Student: The target is a RES domain-containing protein from Bacteroidota: MKIFKICRTVHANLSASGIENRWNRKGQYVIYAAESRSLATLEMVAHRSGIMPKTSYQIIVIDIAEEEIKHVLISDLPGKWNKLAAYPALQKIGSDWYEDKETLVLRVPSAIIPQEYNYIINTEHPLFSLKVKVLYQEDFHWDERIL
The starting minibinder is: QDEFFDRLRKYLGDDDEDDRMLLKMFKNNYDEFKKVFGIDDYDEFKKLLKMSDSDLYDYLEEKADENDGYNDDDLEDLFFMVHQLFKRIKRKLR

In silico complex, binder last:
Amino acid sequence: MKIFKICRTVHANLSASGIENRWNRKGQYVIYAAESRSLATLEMVAHRSGIMPKTSYQIIVIDIAEEEIKHVLISDLPGKWNKLAAYPALQKIGSDWYEDKETLVLRVPSAIIPQEYNYIINTEHPLFSLKVKVLYQEDFHWDERIL
Amino acid sequence: QDEFFDRLRKYLGDDDEDDRMLLKMFKNNYDEFKKVFGIDDYDEFKKLLKMSDSDLYDYLEEKADENDGYNDDDLEDLFFMVHQLFKRIKRKLR
């Protein structure tokens, strides 16, 4: 299945982040991608607080194996799970998944559109080099009406 | 360094759980913030606080772009944290 990641053109490589985020602790090397180009765009807009970037961006189109995906359900999450204060609880869920390596990918609800999904890839999983493929990259143009 | 974080806590206050988490994340990644954005101490932080939102964003983006030691995702995550911190402190100073 296809998932989508927006990154700066100068860094248009599929590289892992070791900085803590909603679903990973510092030193856990993961890739965040969205289920659609539109969700990836919305996540980036929210991440930048609606300020238009001055650099060029690309969409990385990634193929993943559906059988390697574990699902996080909203019913498994604490109340107000989309707030910064929930990060320790969400990071515990993501860290446990990362460390046990049961699946290559974790599907999580988007904190922006909870009915839609983001995908987190464990780059330290043995199947990463075999089952995660960059298919192609697309030019991404910021529409000023969105910002 | 402890005095710097203590001043940041006084700006944010103790009432908002999101603000406390954001300060914790800033502390956890302070070495990275120094390397990427040049926020070496409270005096540098104060200079950035006095910038307009547009000038601050331009400064942070330029510093992120100059950095060769981090990949794009690391820089975007650090940018998010620092920008949120400034935004929340500026809101409290109004």

Tutor: Every structure and outcome here is a computed prediction, not a laboratory measurement.

Student: Binder Asp18 hydrogen-bonds to the target's Leu84 and Ala85 backbone, while Glu61 and Asp65 pair with target Arg48 and Arg8. Would Asp18His, Glu61Pro and Asp65Asn give me a better binder?

Tutor: No, a far worse one is predicted. Those hydrogen bonds and both salt bridges disappear, and proline probably strains its helix.

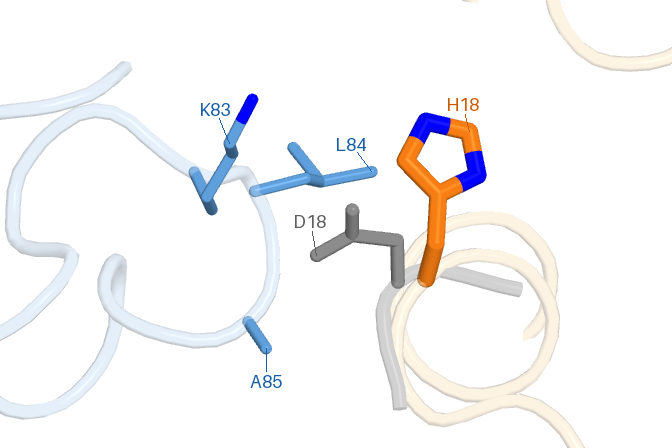
Asp18His beside target Leu84 and Ala85, with the old side chain gray, the new orange and the target blue. Dashes in these pictures mark polar contacts in a single prediction; a bond that most other predictions lack is treated as absent in the text.

Student: Asn28 hydrogen-bonds to target Glu20 and Lys26, Asp74 to target Ser17 and Gly18, and Phe80 touches target His47. Would Asn28Phe, Asp74Gly and Phe80Met be an upgrade?

Tutor: No, a predicted downgrade. Met80 keeps its contact, but Phe28 and Gly74 give up side-chain hydrogen bonds, a plausible cost.

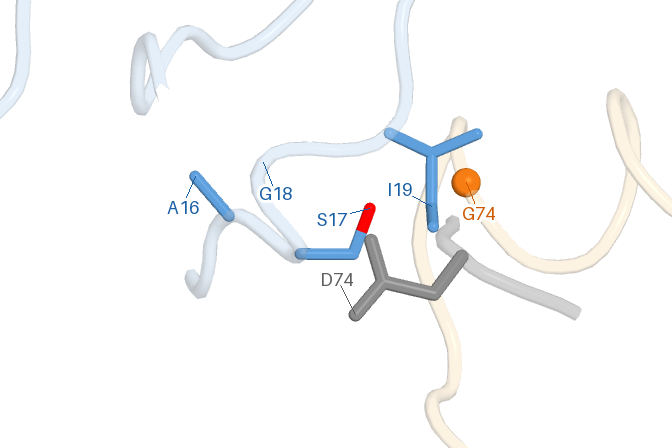
Asp74Gly beside target Ser17, Gly18 and Ile19.

Student: Ser54 has no stable partner, and Asp74 holds the target's Ser17–Ile19 loop. With Ser54Arg and Asp74Glu, would the binder hold more firmly?

Tutor: Yes, more firmly in the prediction, making this the running best. Arg54 reaches target Ile51 and the Met52 backbone. Glu74 keeps the bond to target Gly18, though not Ser17. Either mutation could be responsible.

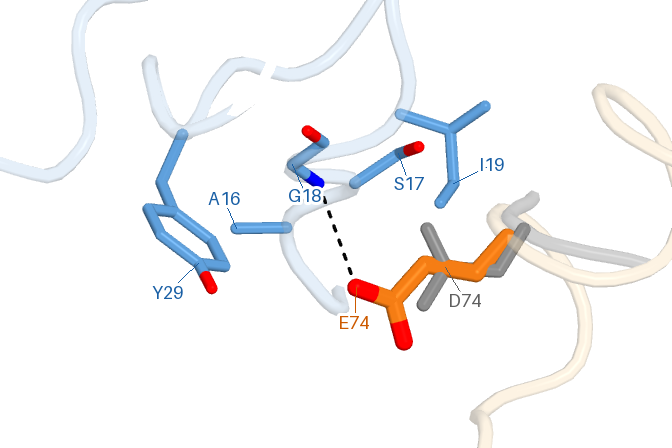
Asp74Glu beside target Ser17, Gly18 and Ile19.

Student: Arg54 now meets target Ile51 and Met52, and Glu61 pairs with target Arg48. Do Arg54Tyr and Glu61Tyr hurt or help?

Tutor: Neither, as modelled, so the running best stays. Tyr54 still touches Ile51, and Tyr61 hydrogen-bonds to and lies against Arg48, perhaps offsetting the lost salt bridge.

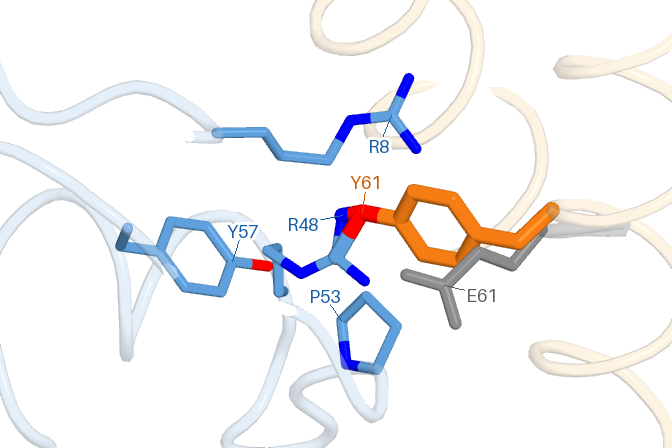
Glu61Tyr beside target Arg8, Arg48 and Pro53.

Student: Asp18 bonds to target Leu84 and Ala85, Asn29 to target Glu20, and Glu74 to target Gly18. Would Asp18Lys, Asn29Leu and Glu74Lys make a better binder?

Tutor: No, the predicted binder is far worse. All those hydrogen bonds vanish, probably because neither lysine nor leucine can imitate the original polar groups.

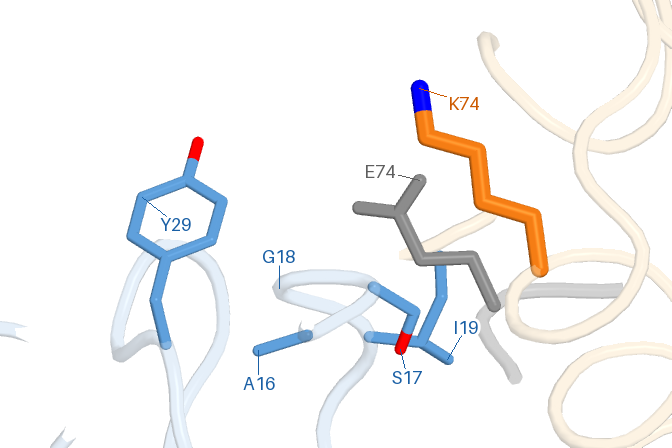
Glu74Lys beside target Ser17, Gly18 and Ile19.

Student: Arg54 contacts target Ile51 and Met52, while His83 only grazes target Ser49 and Ile51. Suppose I swap in Arg54Ile and His83Ser. Is that an upgrade?

Tutor: More of a wash, by prediction, and neither is kept. Ile54 loses steady contact and Ser83 merely brushes target His47, suggesting Arg54's contacts are dispensable.

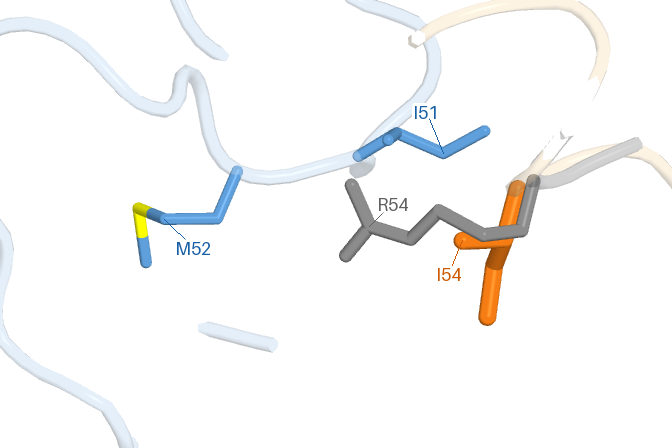
Arg54Ile beside target Ile51 and Met52.

Student: Tyr57 hydrogen-bonds to target Arg48, Asn71 to the target's Ala16 backbone, and Asp73 pairs with target Lys5. Would Tyr57Asn, Asn71Leu and Asp73Glu give a firmer hold?

Tutor: No, a looser one is expected. Glu73 preserves its salt bridge, but both hydrogen bonds go, as does binder Asp72's bridge to target Arg8. The cost may be shared.

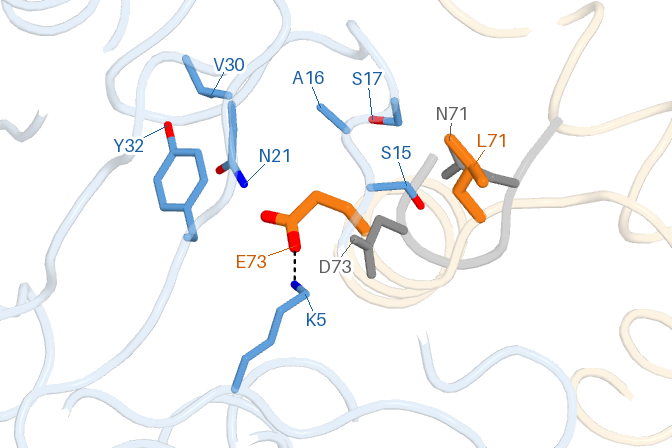
Asp73Glu and Asn71Leu beside target Lys5, Ser15 and Ala16.

Student: Asn29 bonds to target Glu20, and Tyr57 rests against target Arg48 and Ile51. Do Asn29Leu and Tyr57Lys hurt or help?

Tutor: They hurt predicted binding greatly, and the binder shifts position. Lys57 retains only Ile51. Leu29 cannot hydrogen-bond to Glu20, which may loosen the binder's second helix.

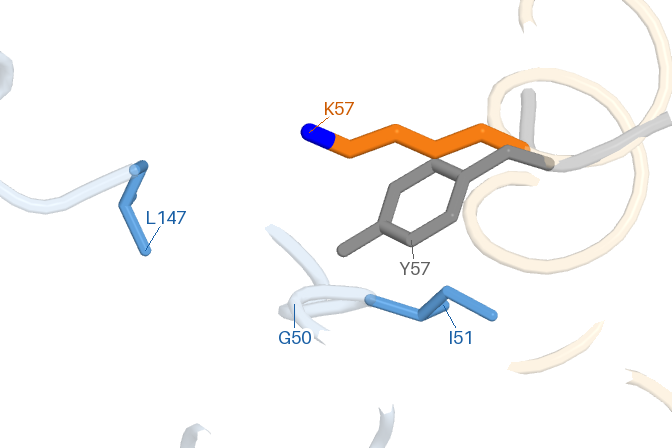
Tyr57Lys near target Gly50 and Ile51, with the old binder overlaid on the new pose.

Student: Tyr57 bonds to target Arg48, Asp58 pairs with target Lys54, and Leu78 touches target Ile19. Would ordering Tyr57Phe, Asp58Asn and Leu78Val get me a better binder?

Tutor: No, a far worse one, as computed. Phe57 and Asn58 keep contact but lose their polar bonds, and the shorter Val78 scarcely reaches Ile19. Several modest losses may add up.

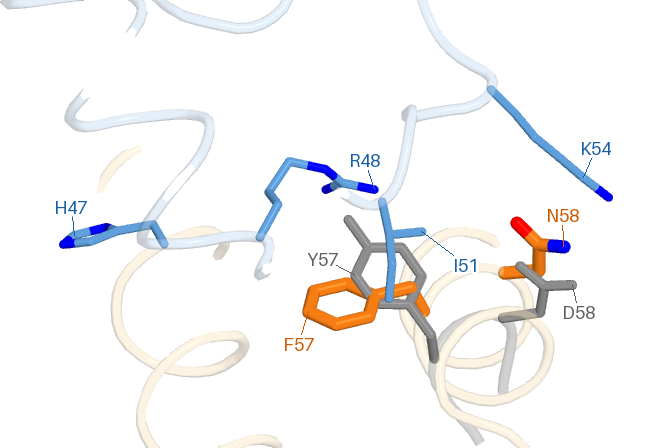
Tyr57Phe and Asp58Asn beside target Arg48, Ile51 and Lys54.

Student: Met21 lies against target Leu84, Ala85 and Pro88, Asn28's backbone bonds to target Lys26, and Glu74 to target Gly18. Would Met21Trp, Asn28Glu and Glu74Thr be an upgrade?

Tutor: No, a large predicted downgrade. Trp21 still covers its patch, but Glu28 brings negative charge near target Glu20, and Thr74 loses the Gly18 bond. Both plausibly contribute.

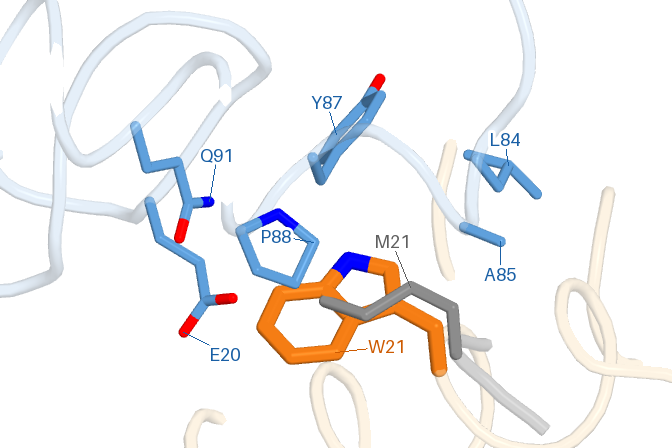
Met21Trp beside target Leu84, Tyr87 and Pro88.

Student: Tyr57 bonds to target Arg48, and Glu74 to target Gly18. Would the binder hold more firmly with Tyr57Gln and Glu74Leu?

Tutor: No, less firmly, the prediction says. Gln57 touches target Arg48 and Ile51, and Leu74 target Ile19, without hydrogen bonds. That target loop seems to prefer an acid opposite it.

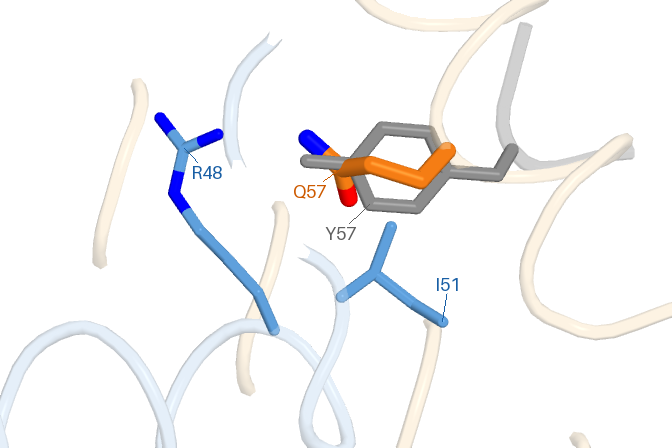
Tyr57Gln beside target Arg48 and Ile51.

Student: Asn28 and Glu32 engage target Lys26, while Asp72 engages target Arg8 and His11. Do Asn28His, Glu32Phe and Asp72Lys hurt or help?

Tutor: They hurt modelled binding. His28 gains a bond to target Glu20 and Phe32 finds target Ile19, but two salt bridges go, and Lys72 probably repels Arg8.

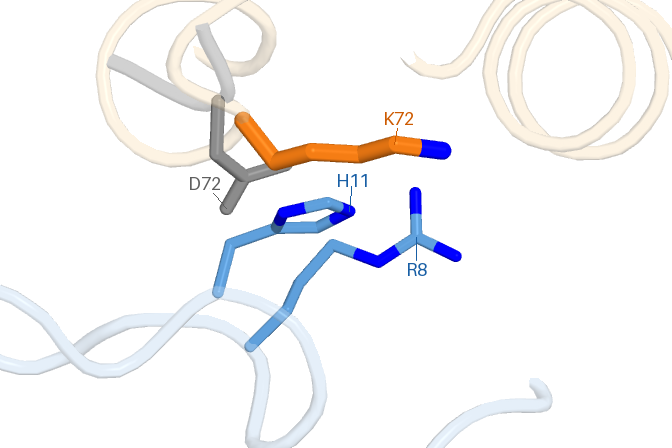
Asp72Lys beside target Arg8 and His11.

Student: Met21 covers the target's Leu84 patch, Tyr57 meets target Arg48 and Ile51, and His83 skims target Ser49 and Ile51. Would Met21Gln, Tyr57Ala and His83Phe give a better binder?

Tutor: Yes, a better one is predicted, and it becomes the running best. Gln21 adds target Tyr87, Phe83 settles against Ser49 and Ile51, and binder Phe79 reaches Arg48. Ala57 makes little contact, so this new packing may substitute for the tyrosine, though no mutation is isolated.

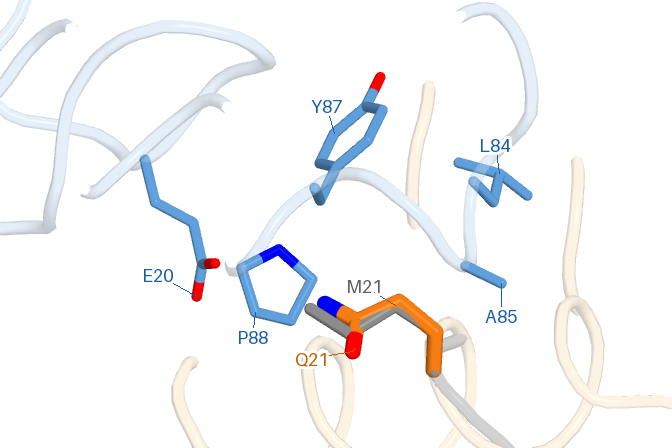
Met21Gln beside target Leu84, Ala85, Tyr87 and Pro88.

Student: Glu61 and Glu76 both pair with target Arg48, and Met81 brushes target Ile19 and Glu20. Suppose I swap in Glu61Asp, Glu76Asp and Met81Ile. Is that an upgrade?

Tutor: Yes, a predicted upgrade, and all three carry forward. Both shorter acids keep Arg48, and Asp76 also pairs with target Arg8, which binder Asp65 releases. Ile81 remains peripheral. The acids may simply fit these arginines better.

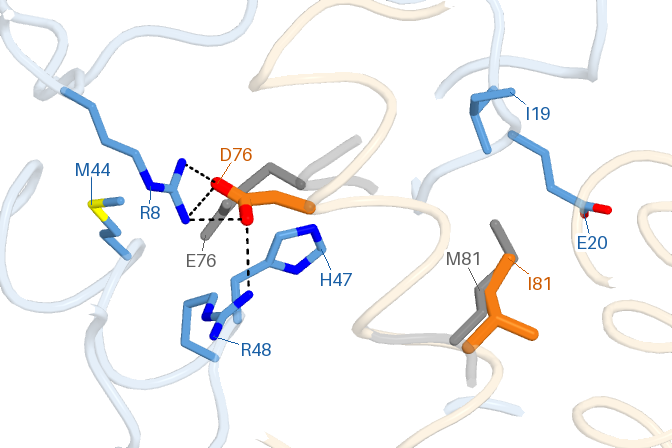
Glu76Asp and Met81Ile beside target Arg8, Arg48, Ile19 and Glu20.

Student: Glu32 pairs with target Lys26, Phe79 leans on target Arg48, and Lys87 grazes target Ser49. Do Glu32Lys, Phe79Leu and Lys87His hurt or help?

Tutor: They are predicted to hurt. His87 sits more closely against Ser49, but Leu79 loses Arg48, and Lys32 likely turns attraction to Lys26 into repulsion.

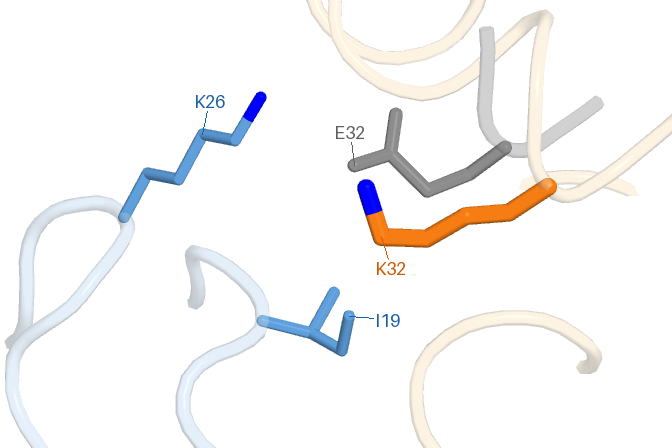
Glu32Lys beside target Ile19 and Lys26.

Student: Which design is best overall?

Tutor: The one carrying Met21Gln, Ser54Arg, Tyr57Ala, Glu61Asp, Asp74Glu, Glu76Asp, Met81Ile and His83Phe, predicted to bind far better than the start: QDEFFDRLRKYLGDDDEDDRQLLKMFKNNYDEFKKVFGIDDYDEFKKLLKMSDRDLADYLDEKADENDGYNDDELDDLFFIVFQLFKRIKRKLR

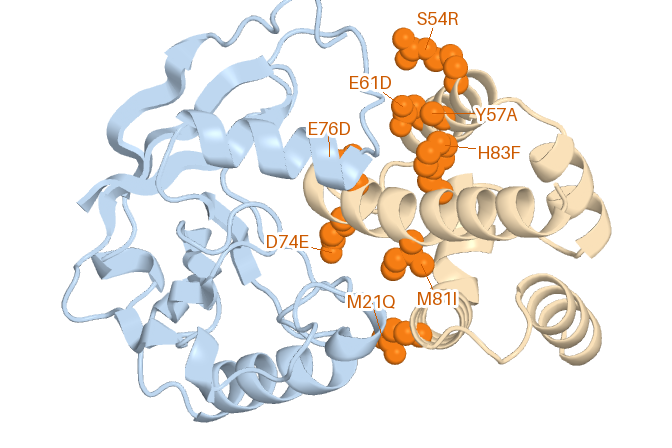
The final complex, with the target pale blue, the binder pale orange and changed side chains as orange spheres.

Student: What does this target want from a binder?

Tutor: Mutations come in groups here, so individual preferences are inferences. The predictions favor acids facing the target's positive charges: aspartates at binder positions 61 and 76 for Arg48 and Arg8, and glutamate at 32 for Lys26. They also favor hydrogen-bonding side chains: Asp18 for the target's Leu84–Ala85 backbone, Asn29 for target Glu20, Asp72 for target His11, and an acid at 74 for target Gly18.

For packing, they favor Gln21 on the target's Leu84–Pro88 patch, and large hydrophobic residues at binder positions 78, 79 and 83 against target Ile19, Arg48 and Ile51. Binder position 54 is tolerant. Replacing binder Tyr57 comes out ahead only as alanine alongside Gln21 and Phe83.

They disfavor like charges near target Arg8, Glu20 and Lys26, proline within a helix, and losing the hydrogen bonds at binder positions 18, 29 and 74.